The target was a phosphoesterase from Bacillota.

Target sequence: MKILVVSDTHRYQGNFYELLETLDDIDYVIHCGDVEGCEDEMESVCNVPFVAVAGNNDWCSFLPRERVLELCGHRIFVTHGHMYNVSSGLWRIIDEAKDRECDIALFGHTHRPTYSTDGKLQIMNPGSISLPRQSSGKPTYGILELKEDGNAVCELHEME

Starting nanobody, numbered sequentially along the chain: QVQLQESGGGLVQAGGSLRLSCAASERTSRLMVMGWFRQGPGKEREFAAAILLYNGRTYYADSVKGRFTISRDNDKNTVYLQMNSLKPDDTAVYYCAAATKLGRRRRYDASQYEYWGQGTQVTVSS

Co-folded model of the target and the binder:
């Protein structure tokens, strides 16, 4: 199963649509928050499941603030990260993911692509597909591949 | 829900031009792709051209590249197919198609299009 992980679209969905048009074999889409009212529009153009969480700019949303997804034998913690102070470090999100017995944690908020591990826990922020803040300035996304052998691979990508 | 109406077909001499139009009954904000397929006598329906409605990018079958141009009216739910340098082999019923979903296969795969027009006949005489 190949999962497209995006975050922080902030009403600028053009690059997200471009990913959907150009990427091969995406089975699932996870959005880590700051959709700003466009979640139904983004879901409507997907041929695959689309799930999202509410970010700090989604105060009027019916989206949940966080999710635990069970996919291909993995427990995946999804949060925007603002409630865990992810700009100041990852220890709170790590503790929360471990308390929920997750082996993967996905977050957003910082607009900077990040990958880290803590034991068997993998932690990924795809950065922003719309409003990147890392030095390259390129839109970013993540790919989470859940393999048949039970392994999970996180990859960070910049859009060209 | 979405209804597509083609127009602009007819009879033309080889080397001539025609412009096809397709009007959609719903606003284009819900449609993500529009395109043209054609079916010649005794042949399978084949891809001709498509346009992505969110950014205007266009795609063409190799058989029509350089001769056909797909475009849209930004203020209307209408796409056009300008067909220049027409050949007898271009004789076909031309169908407008539309989709609300994105994916690489939607550009050239007829099964990925959700809505279809009735078709308009184009006949190119030698």
């Amino acid at each position: 199963m190949k999962i497209l992980v995006v975050s922080d679209t902030h009403r600028y969905q053009g690059n997200f649509y471009e990913l959907l048009e150009t990427l091969d074999d995406i089975d699932y889409v996870i959005h880590c928050g700051d959709v700003e009212g466009c979640e139904d529009e983004m879901e409507s153009v997907c041929n695959v499941p689309f799930v999202a969480v509410a970010g700090n700019n989604d105060w009027c949303s019916f989206l949940p603030r966080e999710r635990v997804l069970e996919l291909c034998g993995h427990r995946i913690f999804v949060t925007h990260g603002h409630m865990y102070n992810v700009s100041s470090g990852l220890w709170r999100i790590i503790d929360e993911a471990k308390d929920r017995e997750c082996d993967i944690a996905l977050f957003g908020h910082t607009h900077r692509p990040t990958y880290s591990t803590d034991g068997k826990l993998q932690i990924m922020n795809p950065g922003s597909i719309s409003l990147p803040r890392q030095s390259s300035g390129k839109p970013t996304y993540g790919i989470l591949e859940l393999k048949e052998d039970g392994n999970a691979v996180c990859e960070l990508h910049e859009m060209e | 829900q979405v209804q597509l109406q083609e127009s602009g077909g007819g009879l033309v001499q080889a080397g001539g031009s025609l412009r096809l139009s397709c009007a959609a009954s719903e606003r284009t904000s819900r449609l993500m792709v529009m395109g043209w397929f054609r079916q010649g006598p005794g042949k399978e329906r084949e891809f001709a051209a498509a346009i992505l409605l969110y950014n205007g990018r266009t795609y063409y079958a190799d058989s029509v590249k350089g001769r056909f141009t797909i475009s849209r009216d930004n203020d209307k739910n209408t796409v056009y197919l300008q067909m220049n340098s027409l050949k007898p082999d271009d004789t076909a019923v031309y169908y407008c198609a539309a989709a609300t979903k994105l994916g690489r296969r939607r550009r050239y795969d007829a099964s990925q299009y959700e809505y279809w027009g009735q078709g308009t006949q184009v006949t190119v005489s030698s």

All structures and binding outcomes here were computed from models, not measured.

The first mutant was L102F, in the nanobody's CDR3. L102 lay against target Y17, L20 and V45, with backbone hydrogen bonds to V45 and N47. Carrying L102F, the binder was predicted to bind far more weakly than the starting sequence, which remained the working design. No reliable pose emerged; perhaps the rigid ring did not fit where leucine had.

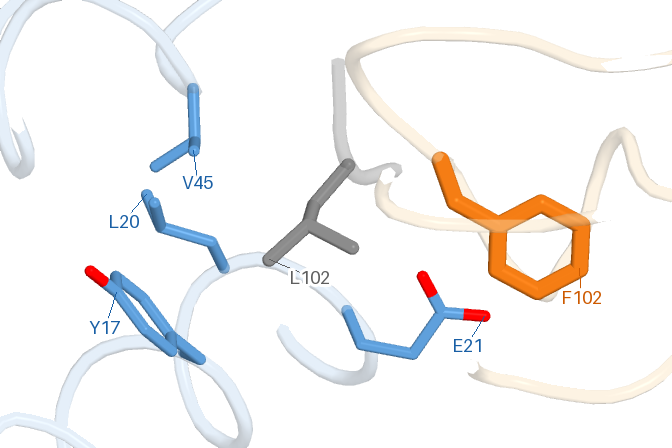
L102F overlaid on the earlier pose near target Y17, L20, E21 and V45, with the old side chain gray, the new one orange and target residues blue. Here and below, any dashes link polar atoms that lie close in one sampled model; a bond that most other predictions lack is treated as absent in the text.

K101L changed the neighboring lysine, which touched target S44, V45 and N47 and hydrogen-bonded to the S44 backbone. Our calculations indicated that it strongly disfavored complex formation, and its placement was uncertain. Leucine lacks lysine's reach and its hydrogen-bonding amine, and either loss could have mattered.

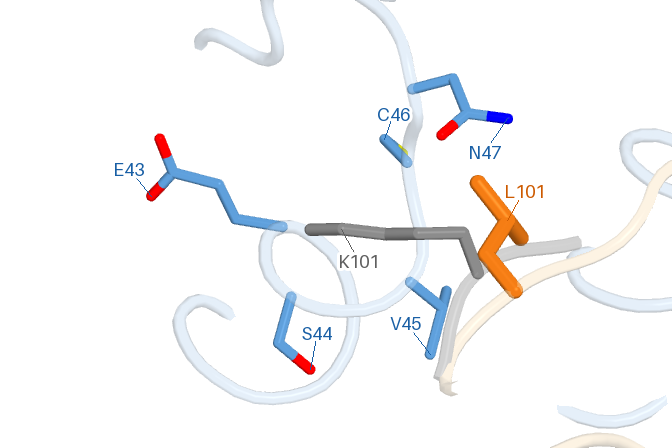
K101L overlaid on the earlier pose, near target S44, V45 and N47.

Y54E+R107K altered both CDR2 and CDR3. Y54 had rested on target Y17 and E18, hydrogen-bonding to E18, while R107 formed a salt bridge with target E21. Predicted affinity afterward stood far below that of the working design, with no dependable pose. Replacing a ring with an acid beside E18 was a plausible cause, though the mutations were not separated.

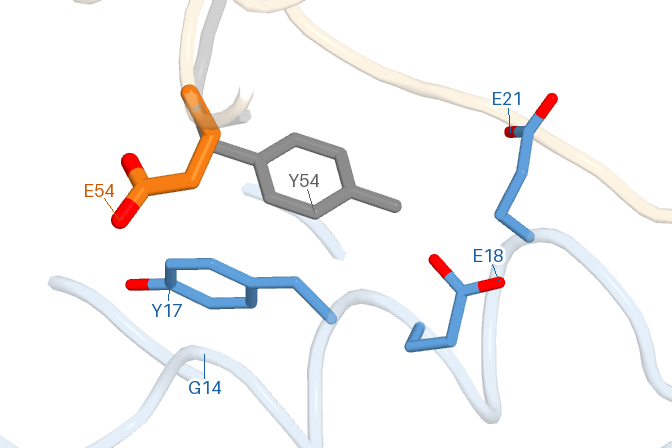
Y54E overlaid on the earlier pose, near target G14, Y17, E18 and E21.

G103L added a side chain to a CDR3 glycine that only grazed target L20 and E21. This variant was modelled as a much weaker binder and could not be placed with confidence. Glycine permits backbone shapes that leucine resists, so the loop may have been strained in this setting.

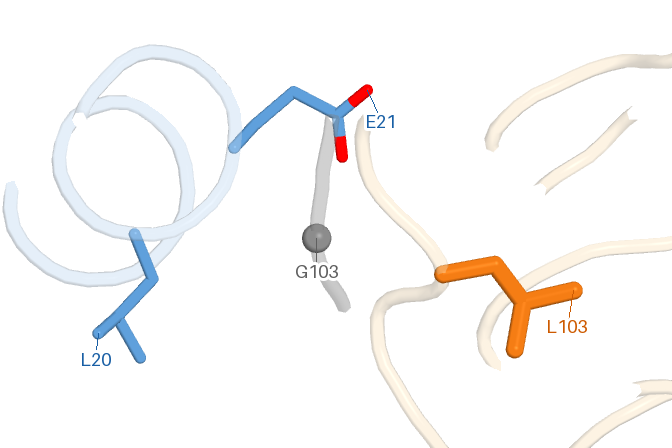
G103L beside target L20 and E21.

Consider next G103L+R107E, which paired that mutation with a charge reversal at the arginine bridging to target E21. It tended to leave predicted binding alone and was not kept. L103 brushed E21, and E107 sat near that like charge. Binder Y59 gained a hydrogen bond to E21, R104 gained packing and a hydrogen bond to the backbone at target L20, and K101 lost its packing with S44. This rearrangement may explain how R107E offset G103L, which charge alone would not suggest.

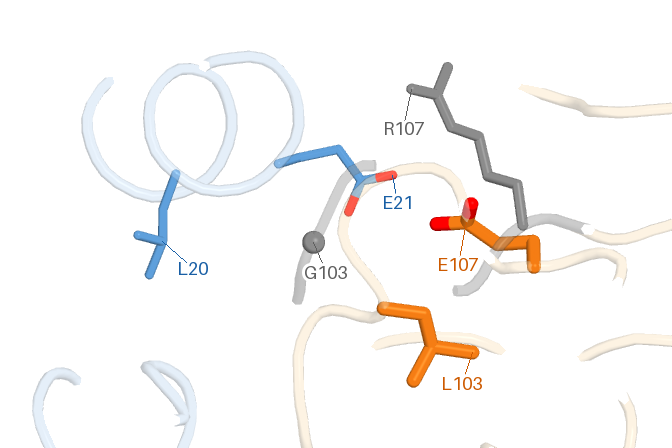
G103L+R107E beside target L20 and E21.

L102P returned to the leucine lying among target Y17, L20 and V45. Following this mutation, the complex showed greatly impaired predicted binding and no trustworthy pose. Proline is shorter and has no backbone NH, so it probably compromised both the packing and the backbone pairing with V45.

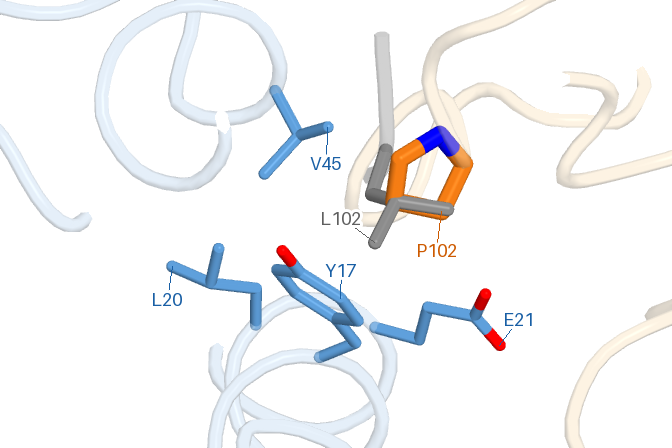
L102P beside target Y17, L20, E21 and V45.

Y54A removed the ring that contacted target Y17 and E18. Carrying it, the binder was severely impaired in predicted binding, and its position was unresolved. A methyl group presumably covered too little of this helical surface.

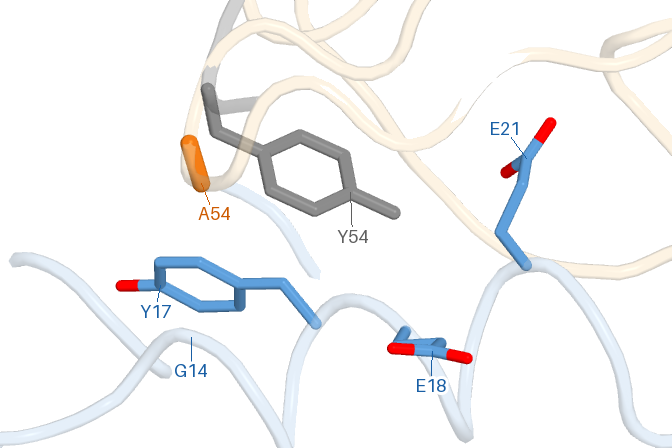
Y54A beside target G14, Y17, E18 and E21.

Y54H+N55E changed the same tyrosine and its neighbor, which lightly touched target E18. Our calculations indicated that the pair strongly disfavored complex formation, again without a credible pose. The smaller, more polar ring may have packed poorly, or the new acid may have repelled E18.

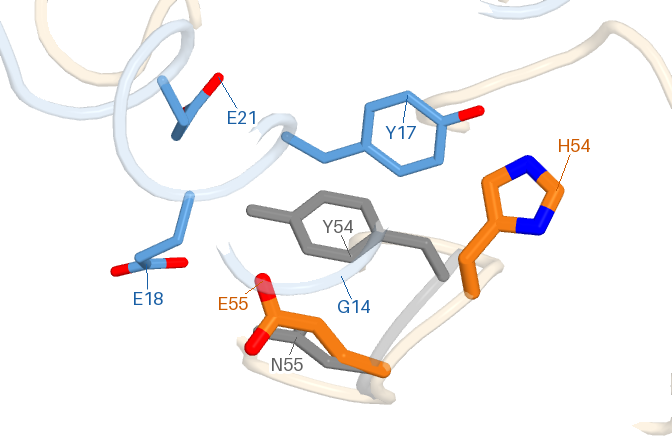
Y54H+N55E overlaid on the earlier pose, near target G14, Y17, E18 and E21.

Y54W+A99R enlarged the ring beside target Y17 and E18 and replaced a CDR3 alanine that had no steady target contact. Predicted affinity stood above that of the working design, and this mutant took its place. W54 lay against target G14 and Y17 and hydrogen-bonded to the G14 backbone, while R99 formed a salt bridge with E21. The broader ring and added charge pairing likely outweighed the loss of position 54's E18 contacts, K101's packing with S44 and L102's hydrogen bond to N47. Neither mutation could be credited alone.

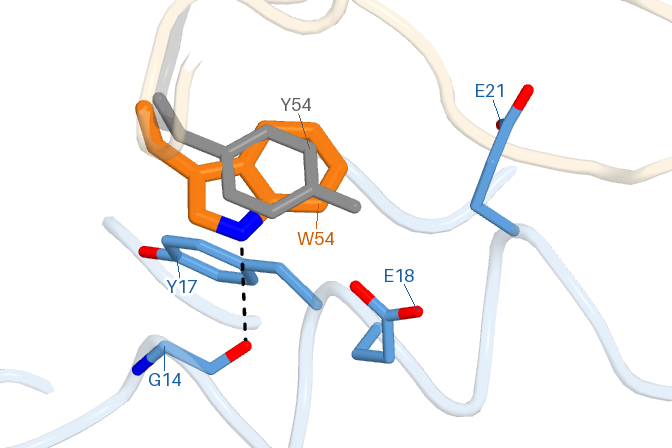
Y54W beside target G14, Y17, E18 and E21.

R57S+L102Q changed the CDR2 arginine salt-bridged to target E18, along with the leucine against Y17, L20 and V45. This variant was predicted to be a far weaker binder than the working design, and no pose was convincing. Serine could not form the bridge, and glutamine put a polar amide on a hydrophobic patch; either might have sufficed.

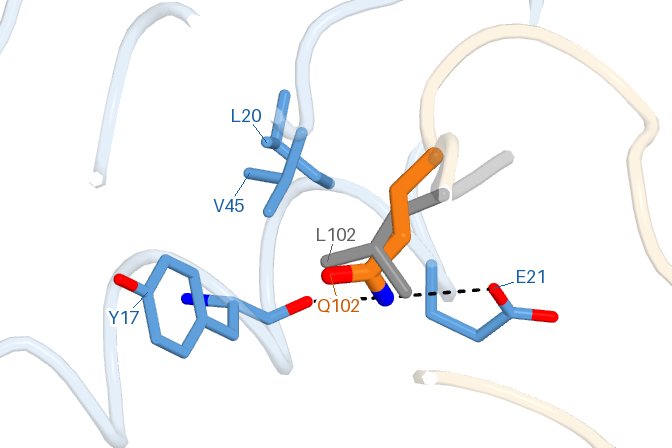
L102Q beside target Y17, L20, E21 and V45.

Consider L52I+R57K, conservative changes to a CDR2 leucine resting on target E21 and the arginine paired with E18. They tended to worsen predicted binding and were dropped. I52 still touched E21, but K57 only skimmed E18. W54 also lost its hydrogen bond to G14, although R104 gained packing with target D24. Positive charge alone apparently did not secure the E18 bridge, perhaps because lysine lacks arginine's reach and broad tip.

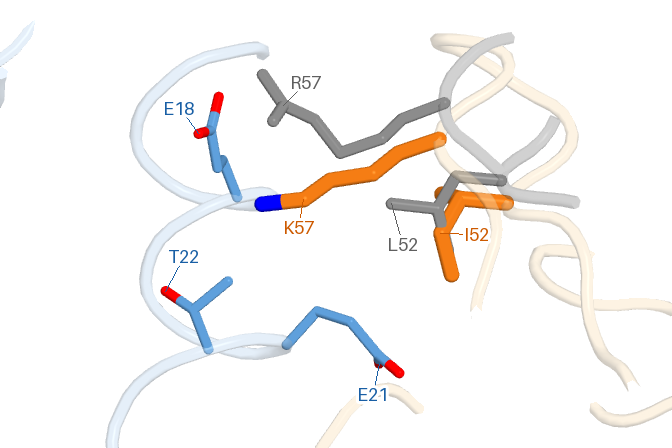
L52I+R57K beside target E18, E21 and T22.

R105H+R106L replaced adjacent CDR3 arginines. R105 had no lasting target contact, while R106 touched and hydrogen-bonded to target N47. Following these mutations, the complex showed improved predicted binding, and both entered the working design. H105 and L106 each made only glancing contact with N47, so the contacts did not explain the gain.

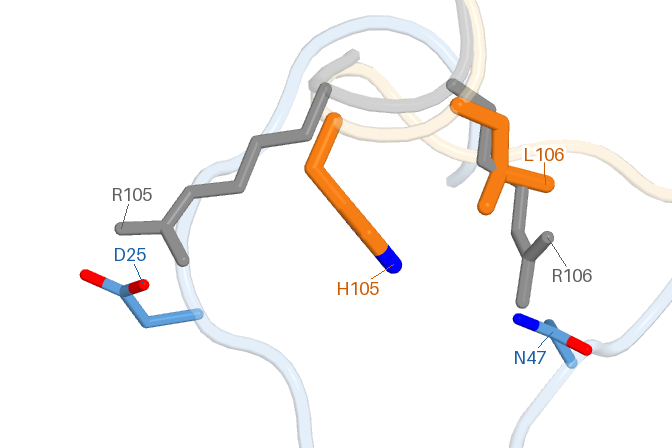
R105H+R106L beside target D25 and N47.

L102S+R107Y changed the leucine on the target's hydrophobic patch and the arginine that now held E21 by both side chain and backbone. Carrying the pair, the binder was predicted to be heavily impaired relative to the working design, with no reliable placement. Serine probably left the patch uncovered and tyrosine could not form a salt bridge, but their shares were unknown.

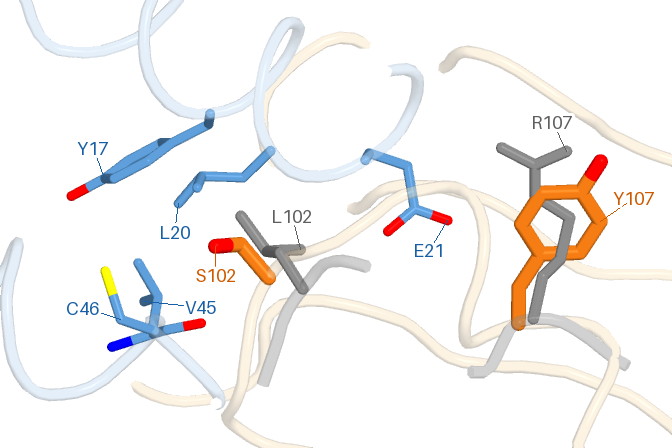
L102S+R107Y overlaid on the earlier pose, near target Y17, L20, E21 and V45.

N55S shortened the CDR2 asparagine at the edge of target E18. Our calculations indicated that it favored complex formation, and it joined the working design. S55 still only grazed E18, but binder W54 gained packing with target E21. The benefit may have been indirect, with the smaller neighbor letting the tryptophan settle.

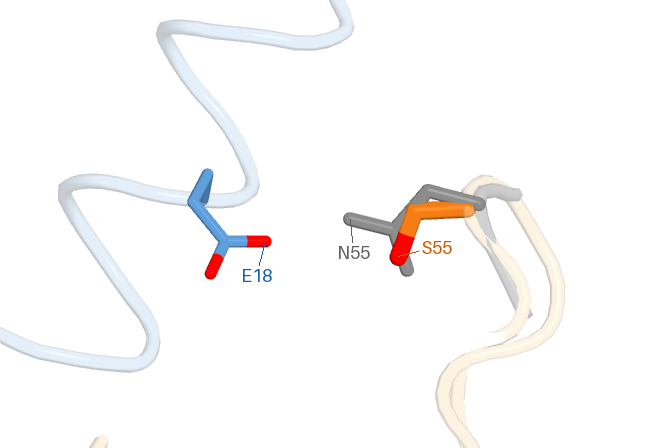
N55S beside target E18.

R99N+G103Y altered residues that both engaged target E21, R99 by a salt bridge and G103 by a backbone hydrogen bond. Predicted affinity afterward stood far below that of the working design. N99 made no steady contact, Y103 lay against target N47 instead, and binder R104 lost its backbone hydrogen bond to E21. The loop's loosened hold on E21 was the likely cause.

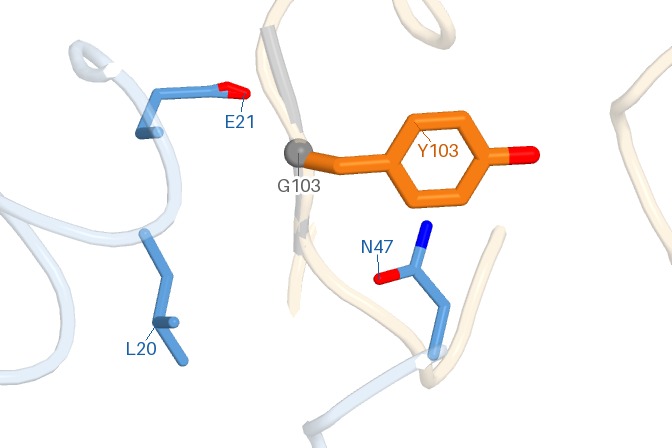
G103Y beside target L20, E21 and N47.

A110P+Q112K changed a CDR3 alanine with no steady target contact and a glutamine that brushed target N47. This variant was about the same as the working design in predicted binding and was not adopted. Neither new residue held a contact, suggesting that both were peripheral.

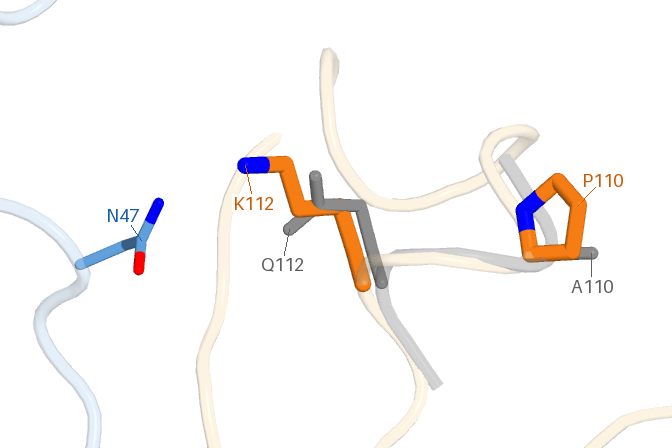
A110P+Q112K near target N47.

The best design carried Y54W+N55S+A99R+R105H+R106L. It had a confidently modelled interface and was predicted to bind far better than the start.

Final sequence: QVQLQESGGGLVQAGGSLRLSCAASERTSRLMVMGWFRQGPGKEREFAAAILLWSGRTYYADSVKGRFTISRDNDKNTVYLQMNSLKPDDTAVYYCAARTKLGRHLRYDASQYEYWGQGTQVTVSS

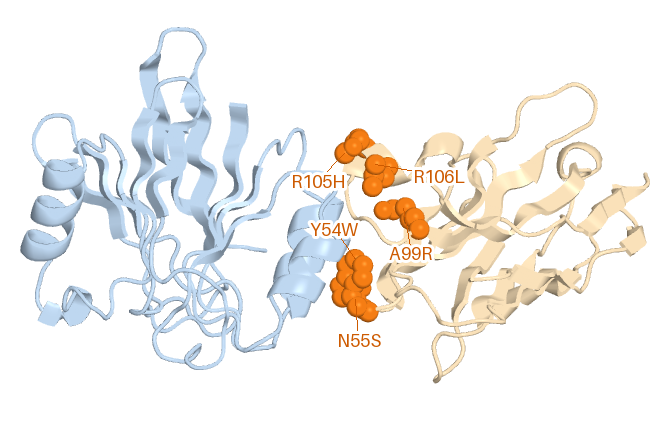
The final complex, with the target pale blue, the binder pale orange and side chains that differ from the start as orange spheres.

The predictions favored a binder that covered the target's hydrophobic patch and met the surrounding acids with arginines. Binder position 102 called for leucine against target Y17, L20 and V45, beside M32. Position 54 suited a large aromatic, with tryptophan next to a small S55 in the best design. K101 supplied hydrogen bonds to the target backbone at S44 and C46. Binder R57 paired with target E18, R99 and R107 with E21, R104 with D24, and R30 with E41, although R30 and R104 were never mutated and R107 could be replaced alongside G103L. Glycine remained the safest choice at 103, where the backbone bonded to E21.

The models argued against aromatic, polar or proline replacements at 102, leucine at 101, and small or acidic residues at 54. Mutants that gave up R57 or R99 also fared worse, though always with another mutation present. Positive charge seemed useful where it met a target acid, whereas predicted binding improved when R105 and R106, which formed no salt bridges, were replaced together.